Side-chain swaps in a minibinder against acylphosphatase

The target was acylphosphatase from Oenococcus.

Target sequence: MNFIKKFKNKHVFNQESKDELPKFKNNDLVRYRIVFSGIVQHVGFRFEAEQMAVKLQLTGWVKNLANGTVEMEIQGSDKKIDSLLQYMNSLKWIEIDRMSKDPLLVLHGEKNFDVRQ

Starting binder sequence: MSVKDFIKKLKRDFDPGDQFFVILRYAELNGGKLPEELLDLLKKSFEAYKKYEKVKKPFPEFEKAFLKVLKSQ

Predicted starting complex, target first:
């Protein structure tokens, strides 16, 4: 397996919005708080989550918690959020043993996905 | 963005273990070559990556990628 192929999307840092986005999906906007447990800190989790969130035009933030878990708030279409979660589960060096997902109120006007310390 | 600014952002946003993955991706984008400052940071971040006990699920492809980058300098 070629590890470098998993970094194949070198343009992910610079992904820009697609032309159809603000039109039919704004009524499908949902927000979740998600806590990930397992082998999730210091293995590139926050980096991978940020890259995929930007690509999928999801907003929110991700940070490490002191208890060894990763906390995320993520907002966008439910389908795109599920795609991000499926991607994170596909990464062989990350092990998500447990995921709690709780709905939150939408934050209108949020534009970015940030990595927090 | 300059290399200096990139390193500043990297240290601000990511712990050393995570920096390893980001720098490996940067090396891929540059044909395996790194400015000296990023090479030094890659070496330090690899040591931090190895220290985390939760990487007991070894993924030897990352160490192979790291060694390949070192040989490309």
């Amino acid at each position: 397996m070629n590890f470098i192929k998993k970094f194949k999307n070198k343009h992910v840092f610079n992904q820009e919005s697609k032309d159809e986005l603000p039109k039919f999906k704004n009524n499908d906007l949902v927000r979740y708080r998600i806590v990930f447990s397992g082998i999730v800190q210091h293995v590139g989790f926050r980096f991978e989550a940020e890259q995929m969130a930007v690509k999928l035009q999801l907003t929110g933030w991700v940070k490490n918690l002191a208890n060894g878990t990763v906390e995320m708030e993520i907002q966008g279409s439910d389908k795109k959020i599920d795609s991000l979660l499926q991607y994170m589960n596909s990464l062989k060096w990350i092990e998500i043993d447990r995921m709690s997902k709780d709905p939150l109120l939408v934050l209108h006007g949020e534009k970015n996905f940030d990595v927090r310390q | 963005m300059s290399v200096k600014d990139f390193i500043k952002k990297l240290k601000r946003d990511f712990d050393p273990g995570d920096q390893f993955f980001v720098i490996l991706r940067y090396a891929e984008l540059n044909g395996g070559k790194l400015p000296e400052e990023l090479l030094d940071l890659l070496k330090k971040s690899f040591e931090a990556y190895k220290k985390y006990e939760k990487v007991k699920k070894p993924f030897p492809e990352f160490e192979k990628a790291f060694l390949k980058v070192l040989k490309s300098q």

All structures and binding outcomes described here were computed, not measured.

Step 1. What F14Y produced was essentially unaltered predicted binding. The binder's F14, in the loop after helix 1, rested against the target's R46, F47 and V115. Tyrosine kept those contacts and added a hydrogen bond to target E50, while binder K57 lost touch with target I39. A new hydrogen bond often gains little, because both partners must give up water to form it. The starting design remained the parent sequence, the best so far and the basis for the next swap.

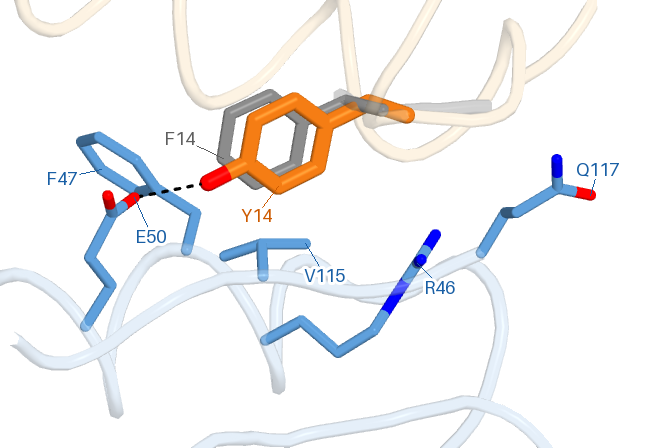
F14Y, with the old side chain in gray, the new one in orange, and target residues R46, F47, E50, V115 and Q117 in blue. Throughout, dashed lines are the polar contacts of just the one model drawn; some don't hold up in repeat predictions, and the text doesn't count them.

Step 2. Basically, Y52F pushed predicted binding neither up nor down. This binder loop residue lay against the target's H42 with or without its hydroxyl, which suggested that the hydroxyl contributed little. The parent sequence kept Y52.

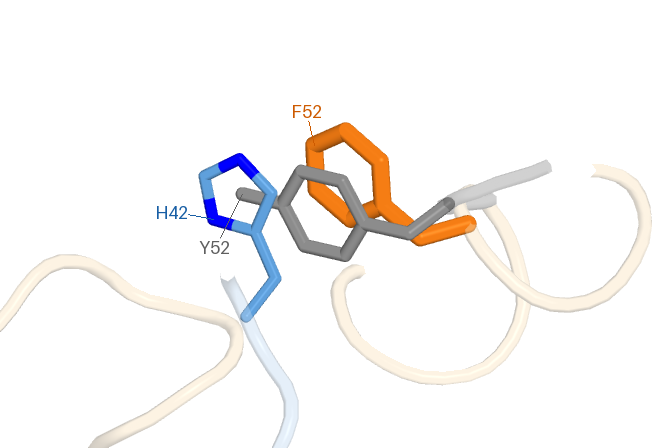
Y52F beside target H42.

Step 3. With V22F, the binder was expected to bind far less tightly. V22, on binder helix 2, had touched F47 on a target helix, but the variant could not be placed reliably on the target. The likely reason was that a space suited to valine had no room for an aromatic ring. The swap was dropped.

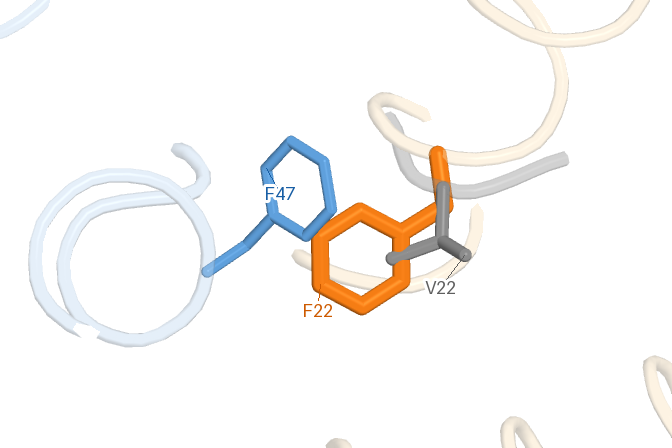
V22F beside target F47.

Step 4. What D15T/R25L produced was much weaker predicted binding. The binder's loop residue D15 had formed hydrogen bonds to target H42 and N64 and a salt bridge to target R46, while R25 on helix 2 had leaned on target F47. With both charges removed, no dependable model of the complex emerged. Losing the aspartate's polar network was a plausible cause, but the effects of the two swaps could not be separated, and neither was kept.

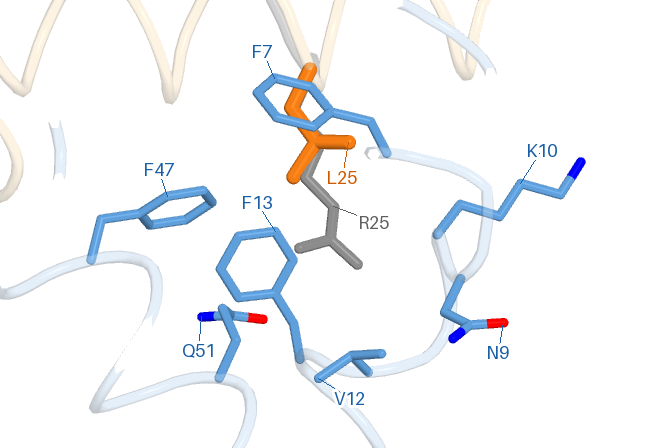
R25L, with the variant laid onto the earlier pose, near target residues including F13, F47 and Q51.

Step 5. Basically, D18E pushed modelled binding downward. D18, on binder helix 2, had sat against target H42, paired with R46 and hydrogen-bonded to the backbone of V43 and G44. Glutamate kept the H42 contact and the salt bridge but lost the backbone bonds. The binder shifted, and new salt bridges from its K9 and R25 to the target's E50 and E48, respectively, did not make up the difference. The extra methylene probably carried the carboxylate past the spot where the target loop could hold it. D18 stayed.

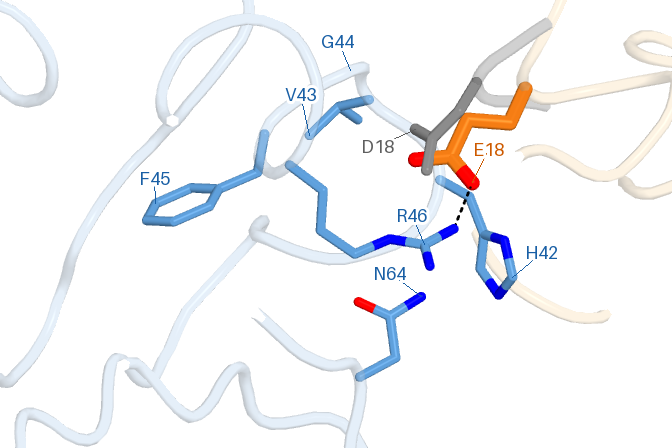
D18E among target H42, V43, G44, F45, R46 and N64.

Step 6. With L29Q, the binder was expected to bind about as tightly as before. Neither leucine nor glutamine at this helix 2 position made lasting contact with the target, which may explain the indifference. A salt bridge appeared between binder R25 and target E48 without evident benefit, and the parent sequence stood.

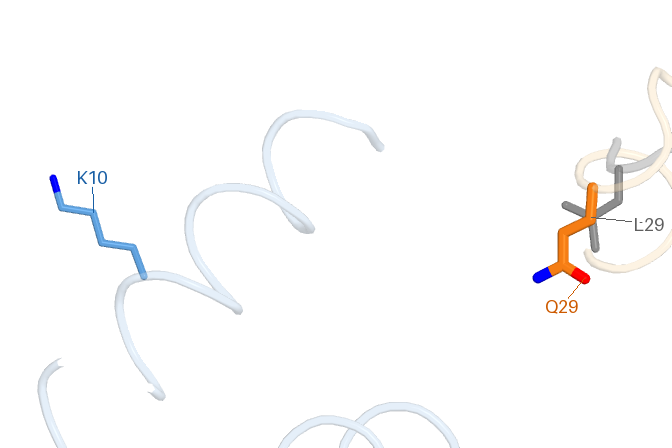
L29Q near target K10.

Step 7. What D18N produced was far weaker computed binding, with no trustworthy bound arrangement. Asparagine is close to aspartate in size but neutral, so it could not have preserved the salt bridge to target R46. Read alongside D18E, this suggested that the site needed both a negative charge and a short reach. The swap was discarded.

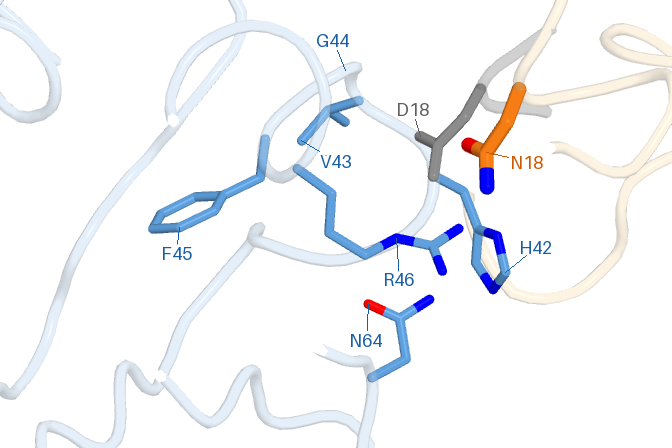
D18N among target H42, V43, G44, F45, R46 and N64.

Step 8. Basically, F59Y left predicted binding where it was. Either ring at this binder loop position lay against the target's K92 and W93, although the variant lost the contact between binder K57 and target I39. The added hydroxyl seemed to be tolerated without finding a partner, and the parent sequence kept F59.

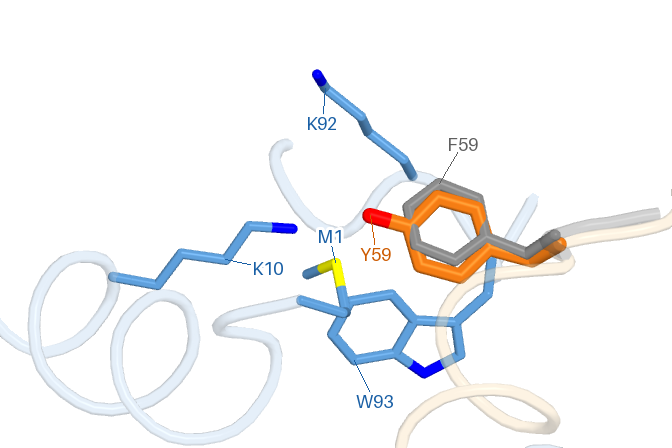
F59Y with target M1, K10, K92 and W93.

Step 9. With Y52N, the binder was expected to hold on about as tightly. Asparagine still touched target H42, as tyrosine had. Elsewhere, binder R25 gained a salt bridge to target E48 and binder K57 left target I39. The aromatic ring at position 52 thus appeared dispensable, but the parent sequence did not change.

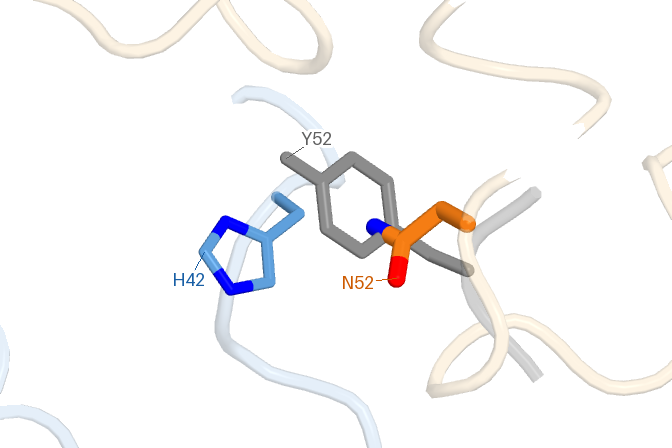
Y52N beside target H42.

Step 10. What F14I produced was a large drop in predicted binding. Phenylalanine had nestled against the target's R46, F47 and V115, whereas the isoleucine variant found no convincing placement. Since tyrosine had been tolerated, the position probably called for a flat aromatic ring, which a shorter, branched hydrophobic side chain could not imitate. F14 stayed.

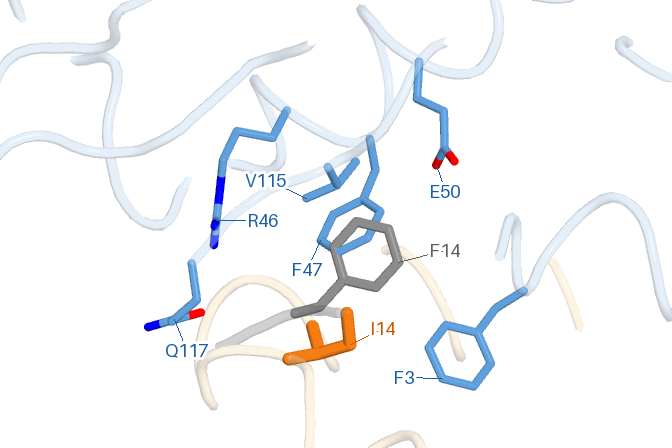
F14I with target residues including R46, F47, E50 and V115.

Step 11. Basically, D18Q/V22Y pushed computed binding steeply downward, leaving the bound structure uncertain. One helix 2 swap removed the charge that had paired with target R46, and the other put a large ring where valine had met target F47. Each resembled an earlier harmful swap, so either or both could have been responsible. Neither was carried forward.

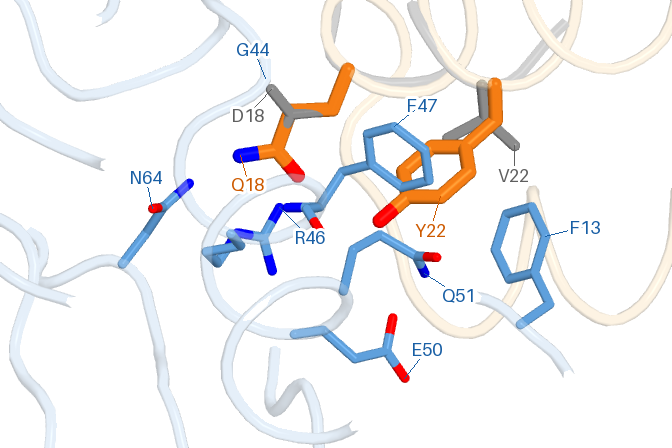
D18Q/V22Y, laid onto the earlier pose, with target residues including G44, R46, F47 and E50.

Step 12. With K54I, the binder was expected to bind roughly as tightly as the parent sequence. Lysine at this helix 4 position had no persistent partner on the target, while isoleucine reached target V43. That added hydrophobic contact brought no clear advantage, and K54 was retained.

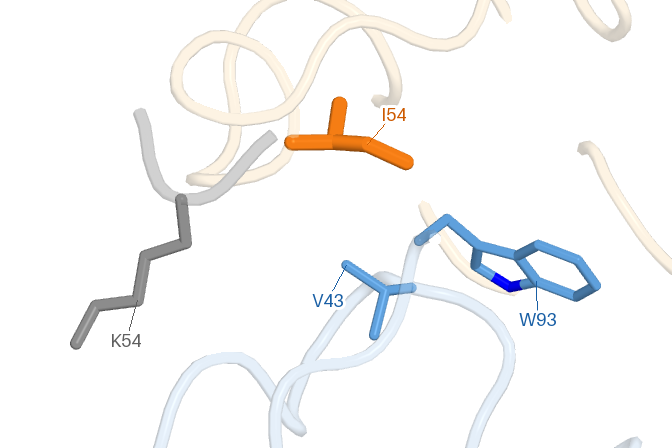
K54I, with the old binder laid onto the new pose, near target V43 and W93.

Step 13. What D18N/E61D produced was much weaker modelled binding, and the binder's position could not be pinned down. E61, on binder helix 5, had made no regular contact with the target. D18N alone had already caused a loss of this kind, so the missing charge opposite target R46 was a sufficient explanation, and E61D offered no rescue. Both were dropped.

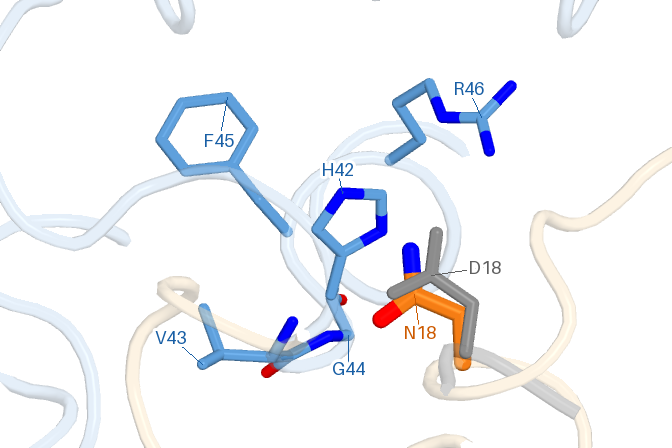
D18N, with the variant laid onto the earlier pose, among target H42, V43, G44, F45 and R46.

Step 14. Basically, D18K pushed predicted binding far downward and left no credible complex. Lysine put a long, positive side chain where aspartate had engaged the target's R46 and the backbone of V43 and G44. It probably repelled the arginine, and it could not accept hydrogen bonds from backbone amides. The parent sequence kept D18.

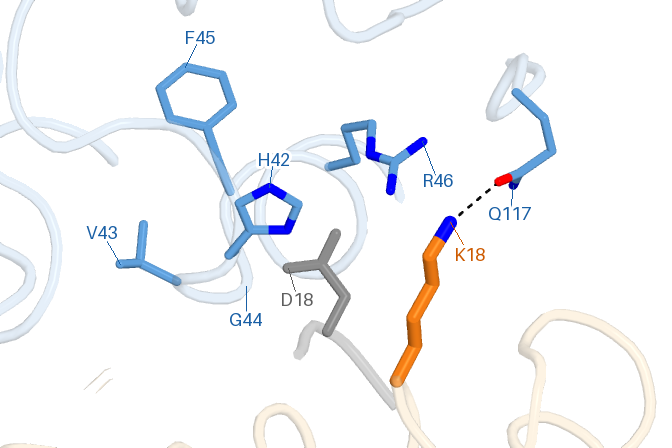
D18K among target H42, V43, G44, F45, R46 and Q117.

Step 15. With K57E, the binder was expected to bind far more tightly. K57, on helix 4, had touched target I39 and hydrogen-bonded to the backbone of target K92, yet glutamate made no steady contact at all. The binder instead settled differently: on helix 1, F6 and L10 met target F47, and K9 formed a salt bridge with target E50. Binder R12, F21 and R25 gave up their respective contacts with target Q117, G44 and F47. The gain may have come from this new seating, or from removing a positive charge near target K92. The K57E variant became the parent sequence.

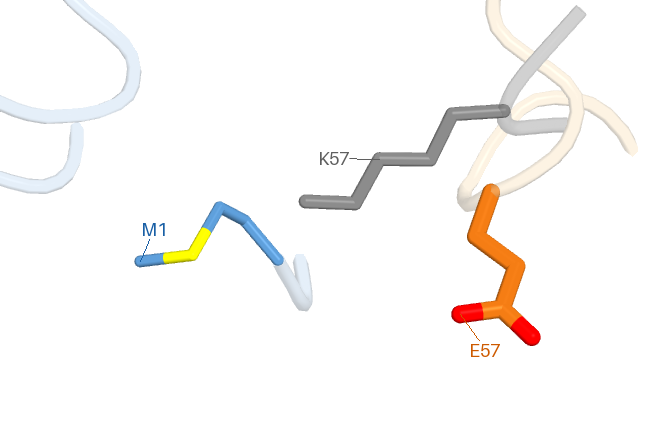
K57E, with the old binder laid onto the new pose, and target M1.

Step 16. What D15Y produced was far weaker predicted binding. In the new parent sequence, this loop aspartate hydrogen-bonded to target H42 and paired with target R46, whereas the tyrosine variant had no reliable fit. The lost charge, the added bulk or both may have been to blame, in keeping with the result for D15T/R25L. D15 stayed.

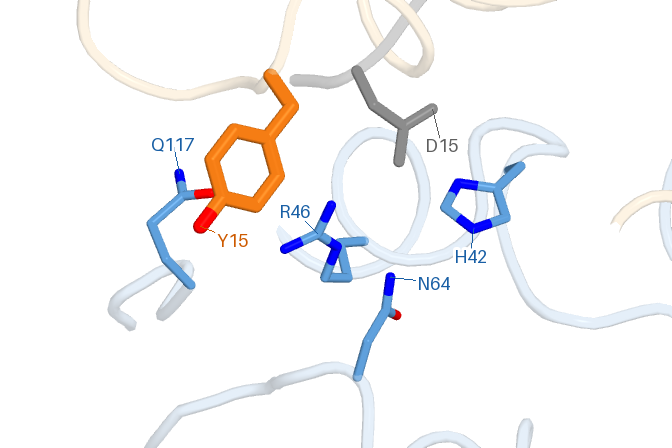
D15Y with target H42, R46, N64 and Q117.

Step 17. Basically, F62A pushed modelled binding upward. Alanine on binder helix 5 still touched target W93, as phenylalanine had. In addition, binder P58 now reached target I39 and W93, and binder L29 met target K6. Trimming the ring probably let the neighbouring binder surface close in around the bulky tryptophan. F62A joined K57E in the parent sequence.

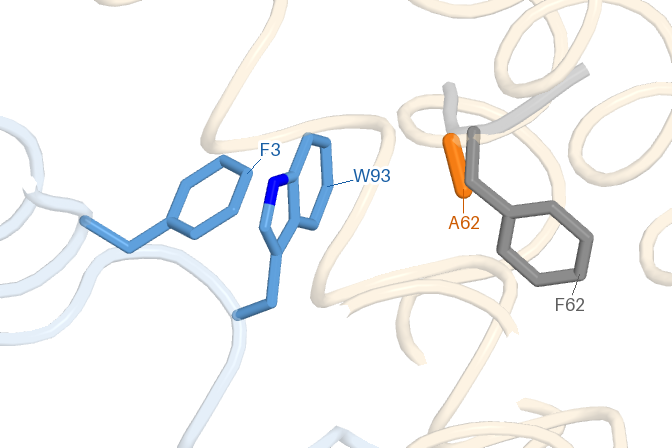
F62A with target F3 and W93.

Step 18. With G17T/Y52N, the binder was expected to bind more tightly. G17, on helix 2, had only grazed target H42 and V43, whereas threonine sat against H42. In the binder's loop, Y52 had by now no stable contact, and asparagine merely brushed H42. The binder shifted, and its R25 left target L91 to lie against E48 and hydrogen-bond to the backbone of V43 and K92. Binder F6 parted from target F3, and binder D18 lost a bond between its own backbone and that of H42. Threonine's fuller contact was a possible cause of the gain, but Y52N had been neutral only in a different parent sequence, so neither swap could be credited alone. Both were carried forward.

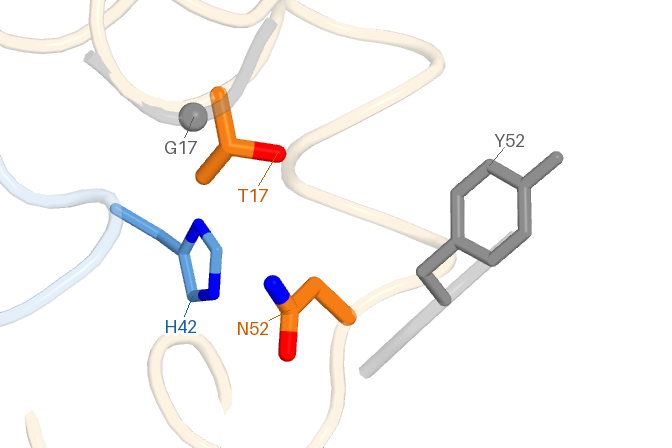
G17T/Y52N beside target H42.

Step 19. What K54G produced was weaker computed binding. K54 had only skimmed target I39, and glycine made no lasting contact. Farther away, binder R25 lost its hydrogen bonds to the target's V43 and K92 backbone and its close fit against E48, returning to L91, while binder P58 gained contact with target W93. Because isoleucine had been tolerated here earlier, glycine's flexibility seemed a likelier cause than the lost charge, perhaps by loosening helix 4. The swap was dropped.

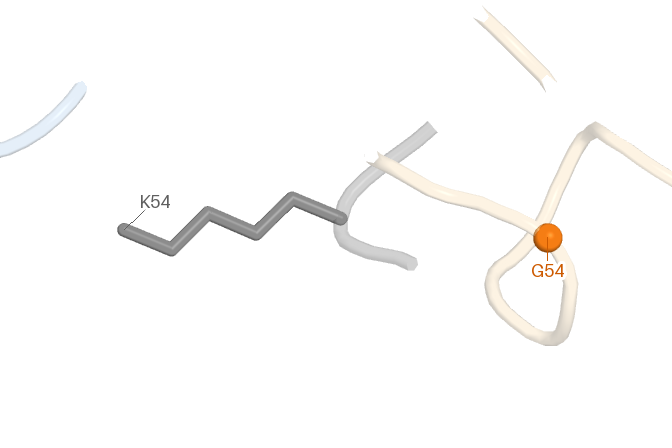
K54G, with the old binder laid onto the new pose.

The best design overall came from step 18. It carried G17T/Y52N/K57E/F62A and was predicted to bind far more tightly than the start, with a confidently modelled interface.

Final binder sequence: MSVKDFIKKLKRDFDPTDQFFVILRYAELNGGKLPEELLDLLKKSFEAYKKNEKVKEPFPEAEKAFLKVLKSQ

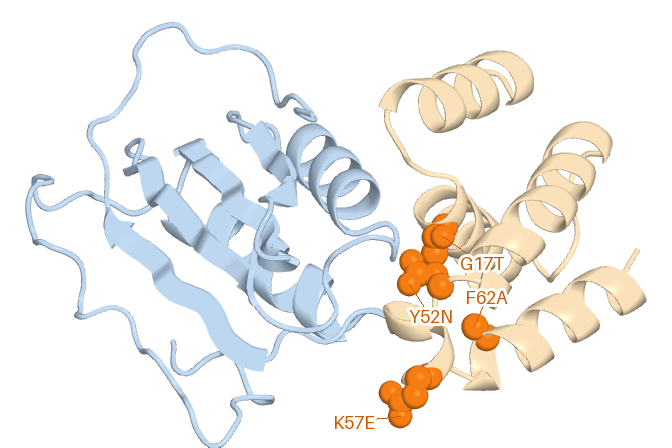
The whole final complex, with the target in pale blue, the binder in pale orange and the side chains that differ from the start as orange spheres.

Above all, the predictions favored a short, negative side chain facing the target's stretch from H42 to R46. Binder D18 filled that role by bonding to the backbone of H42, V43 and G44 and pairing with R46, and longer, neutral and positive replacements all fared worse. Beside it, the favored design held aspartate at position 15 and threonine at 17, both against target H42. Its R25 bonded to the target backbone at V43 and K92 and paired with E48, though that arginine was never swapped on its own.

Around target F47, the predictions favored an aromatic ring at binder position 14 and a compact valine at 22, accompanied by F6, L10 and a salt bridge from K9 to target E50. Around target W93, they favored a hydrophobic surface made of binder F21, L24, F59, A62 and A65, with alanine preferred to phenylalanine at 62. Glutamate was preferred to lysine at binder position 57 despite having no steady partner, while position 52 accepted varied side chains. The binder changes they argued against were replacing D15 or D18, putting a large ring at 22, removing the ring at 14, and placing glycine at 54 in helix 4.